Interviewer: A proline sits in a loop of our target, a bacterial DUF5615 domain-containing protein, beside an alanine-rich helix. The binder is a nanobody.

The target sequence is: MRYYLDEDLSPLAAQTARAHGVDATCSHECGRNGASDDAQLAFAAAEGRVMVTRNARDYCRFTEEFQRLGLPHAGLLLVPPSLPNDAPWRIGLALVQYDRAHPQGMAPYMVDYLRPPTAEK

The starting binder is: QVQLQESGGGLVQPGGSLTLSCAASGYTSGILIMGWFRQAPGKENEGVAAITIRYGRTTYADSVKGRFTISRDNAKDTVYLRMNSLKPEDTAIYYCASLTLDPSGLSATIYWGQGTQVTVSS

Here is the predicted structure of the unmutated complex.
Amino acid sequence: MRYYLDEDLSPLAAQTARAHGVDATCSHECGRNGASDDAQLAFAAAEGRVMVTRNARDYCRFTEEFQRLGLPHAGLLLVPPSLPNDAPWRIGLALVQYDRAHPQGMAPYMVDYLRPPTAEK
Amino acid sequence: QVQLQESGGGLVQPGGSLTLSCAASGYTSGILIMGWFRQAPGKENEGVAAITIRYGRTTYADSVKGRFTISRDNAKDTVYLRMNSLKPEDTAIYYCASLTLDPSGLSATIYWGQGTQVTVSS
């Protein structure tokens, strides 16, 4: 799978995932900071990337709207409070763990949570 | 601004085929997704099919899967809807739409065409 992290997630999370062979980028790296949540989801969908965010309420609402409108959507992956922003490499490792656990990918409009990584490096 | 021009609508018999086209002009570099919506008399708008411009990922309403095919020609900024095995319930005004980032990249806007009538009747 390919991933897109919103602006509230550090670029170090995407960099950590890429160092482990996972195709991940973020709003910071794509120059998209400050865009509205629906614009961020539209960009992720257009790129065929799973949207990765901490903002469950807004992105679940927009995911339902995209589904109702028949717009493309590659999946939504939520970062739980157990993966705080002050340890962004752990978010990256959790993403690697998720990617390897889901070789068939996410269904369109699927919503799931990252799990804390079992690997610390 | 994005301008959208539909064509290809008309009257067909049940079981017939039509191909709709939608040409985009203006600020086409911001277009992320193009698609087709339809509105039958007395009914709400229904999303029919959509395609992502860069990678060509498609989505379809369940009511049209296997009968309709959306495709794109990025060199012409044009999308097509090939409609096969048409049924009377496919009768509607078909609208082209684009989900487009503004030049700042801070927001996305849906632009709409004027619509083209498709009528399926014996």
């Amino acid at each position: 799978m390919r991933y897109y992290l919103d602006e509230d997630l550090s670029p170090l999370a995407a960099q950590t995932a890429r160092a482990h062979g996972v195709d991940a980028t973020c709003s910071h790296e794509c120059g998209r900071n400050g865009a509205s949540d629906d614009a961020q989801l539209a960009f992720a969908a257009a790129e065929g990337r799973v949207m990765v965010t901490r903002n469950a309420r807004d992105y679940c609402r927009f995911t339902e709207e995209f589904q109702r409108l028949g717009l493309p959507h590659a999946g939504l992956l939520l970062v739980p409070p157990s993966l705080p922003n002050d340890a962004p490499w752990r978010i990256g490792l959790a993403l690697v763990q998720y990617d390897r656990a889901h070789p068939q990918g996410m269904a369109p409009y699927m919503v799931d949570y990252l799990r804390p990584p079992t690997a610390e490096k | 601004q994005v301008q959208l021009q539909e064509s290809g609508g008309g009257l067909v018999q049940p079981g017939g085929s039509l191909t709709l086209s939608c040409a985009a002009s203006g600020y086409t570099s911001g277009i992320l997704i193009m698609g087709w919506f339809r509105q039958a008399p007395g009914k709400e708008n229904e999303g029919v099919a959509a395609i992502t411009i860069r990678y060509g990922r498609t989505t379809y309403a369940d009511s049209v899967k296997g009968r309709f095919t959306i495709s794109r020609d990025n060199a012409k900024d044009t999308v097509y809807l090939r409609m096969n095995s048409l049924k009377p319930e496919d009768t509607a005004i078909y609208y082209c739409a684009s989900l487009t980032l503004d030049p700042s990249g801070l927001s996305a806007t849906i632009y709409w065409g004027q619509g083209t009538q498709v009528t399926v009747s014996s």

Where do they meet?

Designer: Binder I33, A50, T52 and T59 gather around that proline, target P72, while binder L32, L99 and A108 lie against the helix. Numbering runs sequentially along each chain, with no antibody scheme. All structures and binding outcomes here are computed predictions, not measurements. Each round makes changes to the template, meaning the best design so far, and is compared with it.

Interviewer: Does Y55V leave binding intact?

Designer: Yes, and predicted binding improves greatly. In CDR2, the tyrosine rests against target E47, and valine keeps that contact. Binder R54 also comes near the like-charged target R2, which hardly explains a gain. Perhaps a compact side chain simply fits better here. V55 enters the template.

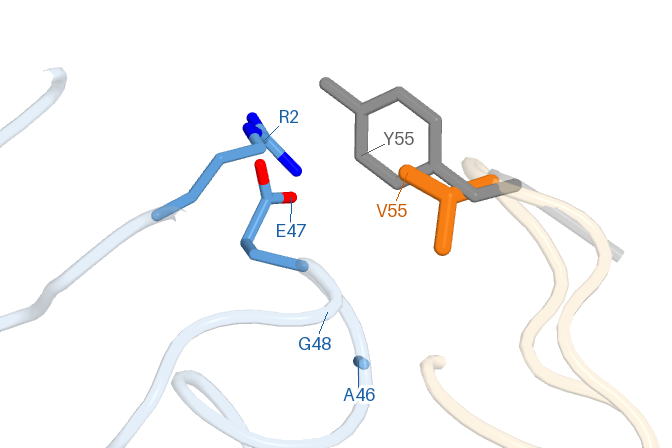
Y55V near target R2, A46, E47 and G48, with the old side chain gray, the new one orange and target residues blue. Only one of the repeated predictions is pictured each time, with dashes for its possible hydrogen bonds; the text goes by what most predictions agree on, which may be fewer bonds.

Interviewer: Is L101N with S107D enhancing, neutral or detrimental?

Designer: Detrimental in the prediction, so neither is kept. Both CDR3 positions only graze the target before and after, 101 at target R32 and A39, and 107 at target S36 and A39. Strongly polar groups may be costly beside that alanine, but I cannot separate the two changes.

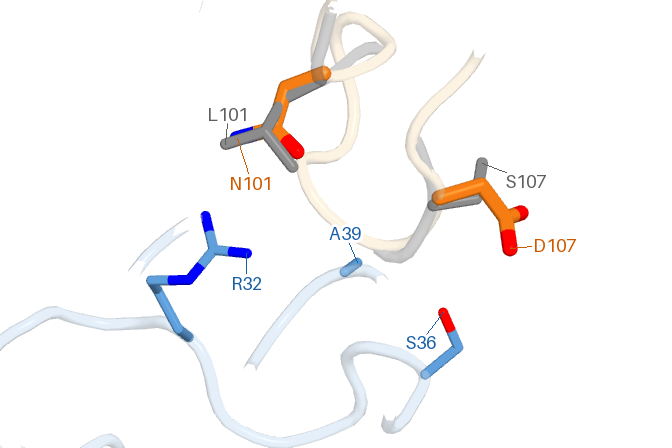
L101N and S107D beside target R32, S36 and A39.

Interviewer: Choose a label for L32M with L101I: beneficial, detrimental or neutral.

Designer: Detrimental to modelled binding. In CDR1, L32 lies against target A42 and A46, whereas methionine meets target F43 and A46. Binder I101 also reaches F43, which the leucine does not. Losing the A42 contact may outweigh the new aromatic ones, though either change could be responsible. The template stays.

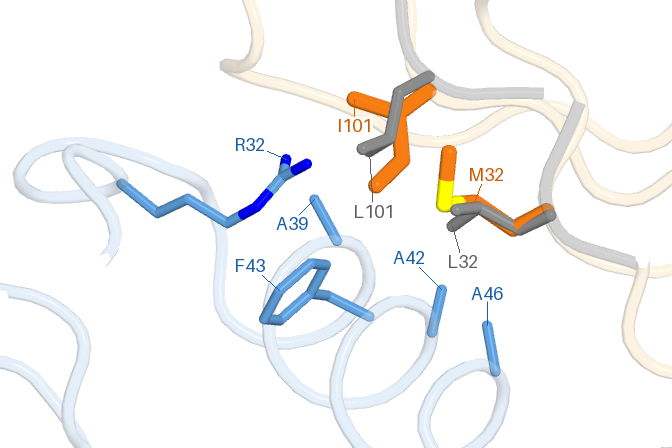
L32M and L101I with target A39, A42, F43 and A46.

Interviewer: Where does S107A belong: stronger binder, weaker binder or no change?

Designer: No real change is predicted. Alanine skims target S36 and A39 just as serine does, so the hydroxyl seems dispensable. Binder L101 settles against target A39 without evident benefit, and the template keeps serine.

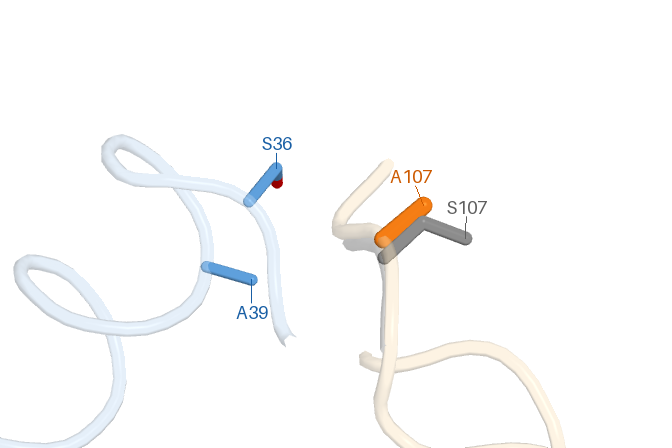
S107A beside target S36 and A39.

Interviewer: Does binding survive A50M with S107Y?

Designer: Yes, and it is predicted to improve. In CDR2, alanine touches only target P72, while the longer methionine spans target L71 and P72. Tyrosine at 107 remains at the fringe of target S36 and A39. Wider hydrophobic coverage is a plausible cause, but the gain belongs to the pair, and both are carried forward.

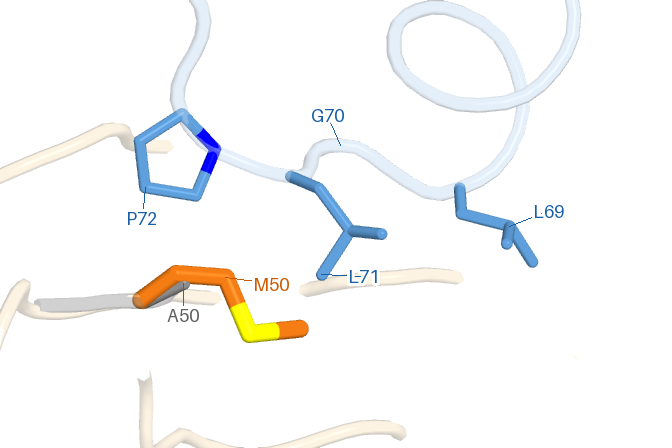
A50M with target L69, G70, L71 and P72.

Interviewer: Does the L32P variant bind more tightly or more loosely than the template?

Designer: Far more loosely, by prediction, so it is dropped. Leucine covers target A42 and A46, but proline holds no lasting contact. Binder L106 also loses target G34, and new contacts from binder T59 and L99 to the target's proline loop do not compensate. Proline has less reach and may also distort CDR1.

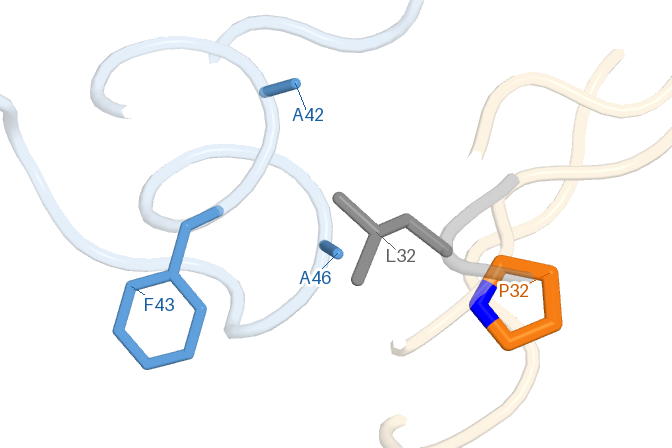
L32P facing target A42, F43 and A46.

Interviewer: Does the reversal V55Y leave binding intact?

Designer: No, it impairs predicted binding. Tyrosine keeps the contact with target E47 and adds a hydrogen bond to target R2. Binder T59 also regains target P72 and a hydrogen bond to the backbone of target G70. These additions do not explain the loss, and they show that more contacts need not mean a better design. Valine stays.

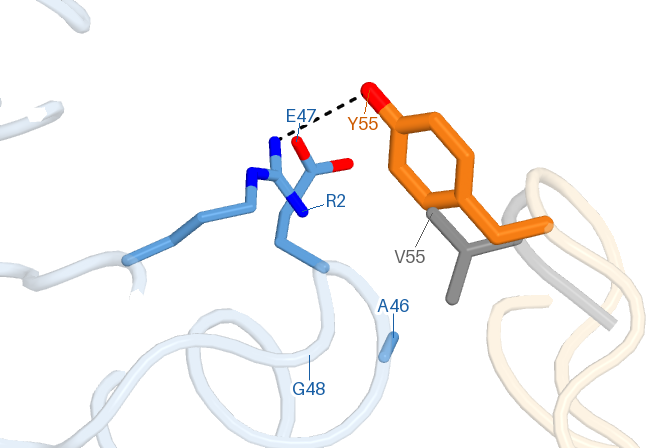
V55Y near target R2, A46, E47 and G48.

Interviewer: How would you classify I33R: enhancing, neutral or detrimental?

Designer: Strongly detrimental, as computed. In the template, this CDR1 isoleucine bridges target A46 and P72, linking helix and loop. With arginine, the binder has no reliable placement, so its contacts cannot be read. A long, charged side chain probably suits this nonpolar spot poorly. I33 remains.

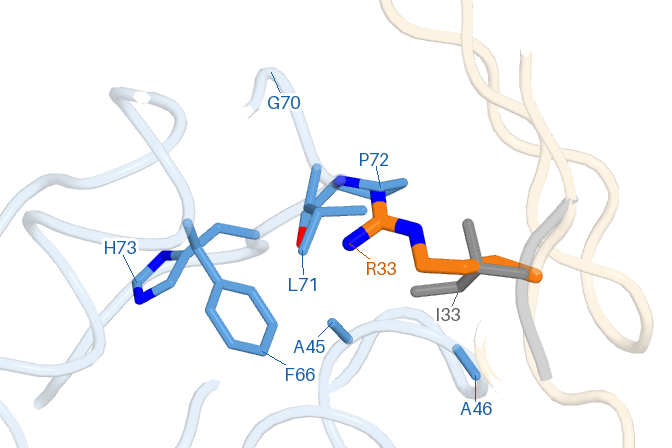
I33R laid onto the earlier design's pose, near target A46, F66, L71 and P72.

Interviewer: Which label fits R54Y: beneficial, detrimental or neutral?

Designer: Detrimental, the prediction says. The CDR2 arginine lies along target E47 and forms a salt bridge with it, while tyrosine only brushes that glutamate. Losing the charge pair is the likely cost, even though binder T59 gains contact with target P72. The template keeps R54.

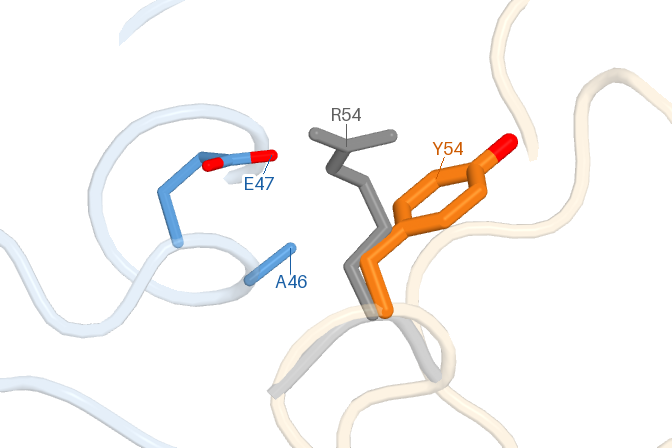
R54Y beside target A46 and E47.

Interviewer: Sort T52Y for me: stronger, weaker or no change?

Designer: A much weaker predicted binder. The CDR2 threonine tucks against target A46 and P72, and with tyrosine no trustworthy arrangement of the complex emerges. I infer that the space between helix and loop is too tight for an aromatic ring. T52 is retained.

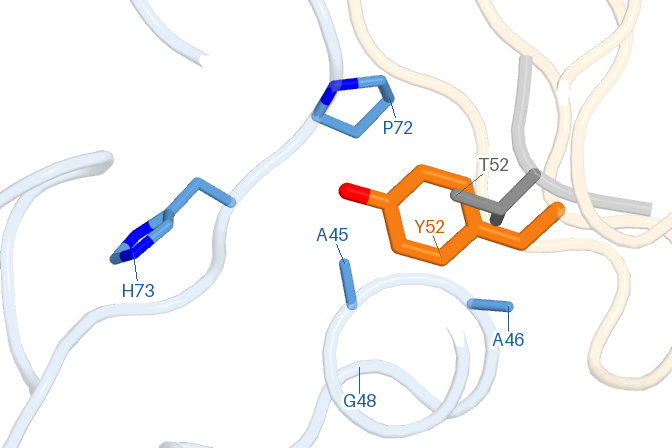
T52Y among target A45, A46, G48, P72 and H73.

Interviewer: Does binding survive L32S intact?

Designer: No, modelled binding weakens sharply, and the binder's position becomes uncertain. Serine is short and polar, so it presumably cannot replace leucine's cover over the methyl groups of target A42 and A46. Leucine stays.

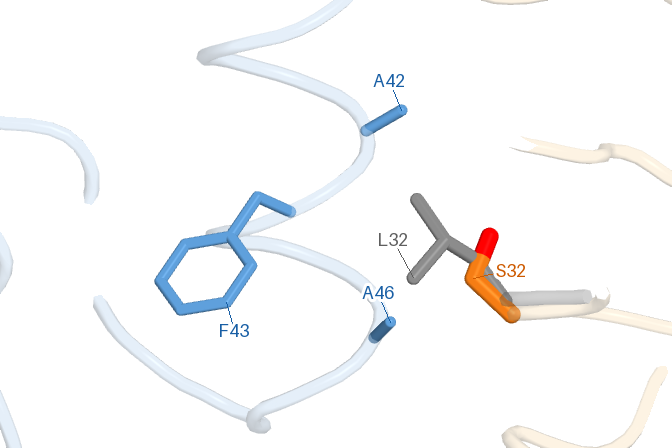
L32S facing target A42, F43 and A46.

Interviewer: With R57I, is binding tighter or looser than the template's?

Designer: Tighter, according to the prediction. The CDR2 arginine leans on target G48, while isoleucine scarcely reaches it, so no new contact accounts for the gain. Removing a flexible, charged side chain that has no salt bridge to the target might help. I57 joins the template.

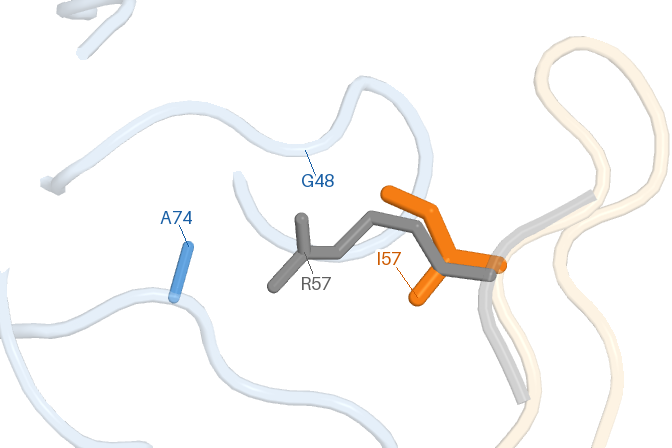
R57I near target G48 and A74.

Interviewer: Does T59V leave binding intact?

Designer: Yes, predicted binding is essentially untouched. In this template, the CDR2 threonine only skirts target G70, L71, P72 and Y109. Valine swaps its hydroxyl for a methyl and sits against P72, but the closer contact brings no clear advantage, so it is not adopted.

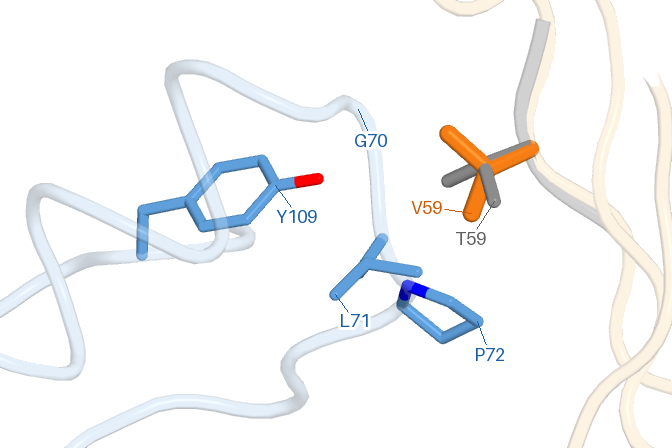
T59V with target G70, L71, P72 and Y109.

Interviewer: Classify L106R with Y107W: enhancing, neutral or detrimental?

Designer: Neutral, as modelled. In CDR3, arginine loses leucine's contacts with target G34 and A35 but keeps the backbone hydrogen bonding to target S36. Tryptophan presses against S36, which tyrosine only grazes. The changes may offset each other, or the backbone may matter more than the side chain at 106. Neither is kept.

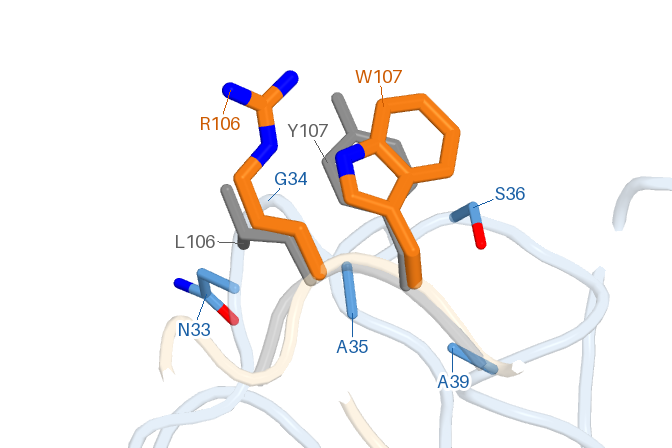
L106R and Y107W along target G34, A35, S36 and A39.

Interviewer: Is M50I beneficial, detrimental or neutral?

Designer: Severely detrimental to predicted binding. Methionine reaches target L71 and P72, whereas isoleucine retains only P72, and a new contact between binder Y107 and target S36 does not make up for it. Both side chains are hydrophobic, so shape probably decides: isoleucine is shorter and branches near the backbone. M50 stays.

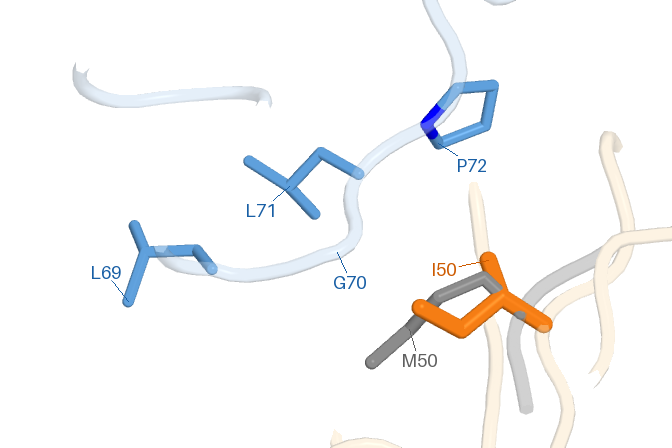
M50I with target L69, G70, L71 and P72.

Interviewer: Which bin takes L32N with I57K: stronger, weaker or no change?

Designer: Far weaker in the prediction, with no dependable binding geometry, so both are discarded. Asparagine puts an amide where leucine covers target A42 and A46, and lysine returns a positive charge near target G48. Earlier rounds give grounds to suspect each, but this one cannot divide the blame.

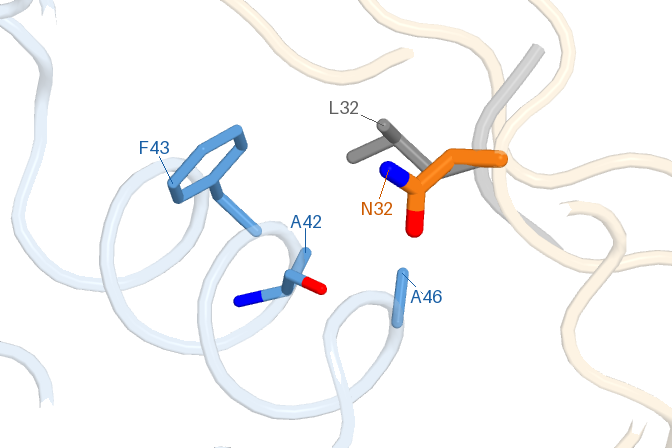
L32N facing target A42, F43 and A46.

Interviewer: Does binding come through I33W intact?

Designer: No, it is predicted to weaken greatly. Tryptophan keeps target P72 but trades isoleucine's contact with target A46 for target L71. Meanwhile binder M50, L99 and L101 lose target L71, A42 and A39, respectively. The large ring seems to crowd its neighbours out of place. The template keeps I33.

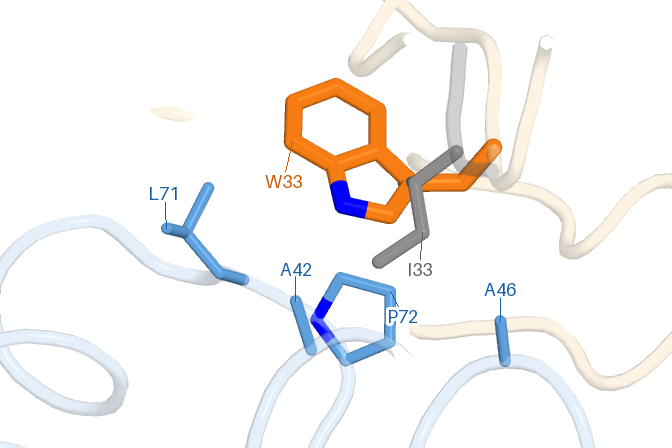
I33W among target A42, A46, L71 and P72.

Interviewer: Does the Y107I variant bind more tightly or more loosely?

Designer: Neither; it is expected to bind about as well. Isoleucine, like tyrosine, makes only glancing contact with target S36 and A39, which suggests that the aromatic ring is not essential. The template is unchanged.

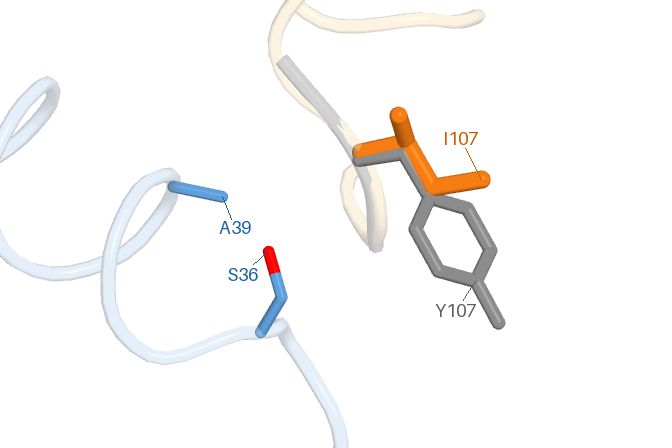
Y107I beside target S36 and A39.

Interviewer: Which design is best overall?

Designer: The one carrying A50M, Y55V, R57I and S107Y. Its predicted binding is far better than the starting binder's, and its interface is modelled with confidence.

Its sequence is: QVQLQESGGGLVQPGGSLTLSCAASGYTSGILIMGWFRQAPGKENEGVAMITIRVGITTYADSVKGRFTISRDNAKDTVYLRMNSLKPEDTAIYYCASLTLDPSGLYATIYWGQGTQVTVSS

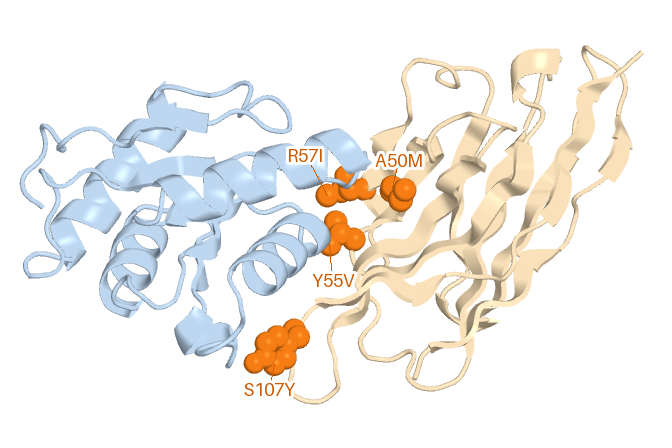
The whole final complex, with the target pale blue, the binder pale orange and side chains that differ from the start as orange spheres.

Interviewer: What does this target want from a binder?

Designer: The predictions favor a closely fitted, mostly nonpolar surface over target A42, A46, L71 and P72. On the binder, that means leucine at 32 to cover the helix alanines, isoleucine at 33 and a small threonine at 52 to bridge helix and loop, and a long, flexible methionine at 50 to reach target L71. Binder F37, L99 and A108 add nonpolar contacts, though no round tests them.

Around that core, they favor arginine at binder position 54 to pair with target E47, valine over tyrosine at 55, and isoleucine over arginine at 57. The backbone at binder position 106 hydrogen-bonds to target S36, while binder position 59 tolerates valine and 107 accepts several uncharged side chains.

They argue against proline or small polar residues at binder position 32, charge or bulk at 33, a large ring at 52, isoleucine at 50 and losing the salt bridge at 54. Both pairs that replace binder L101 also fare worse, though its own share is unresolved. In the core, hydrophobicity alone appears insufficient, and the predictions favor side chains whose length and shape match the space.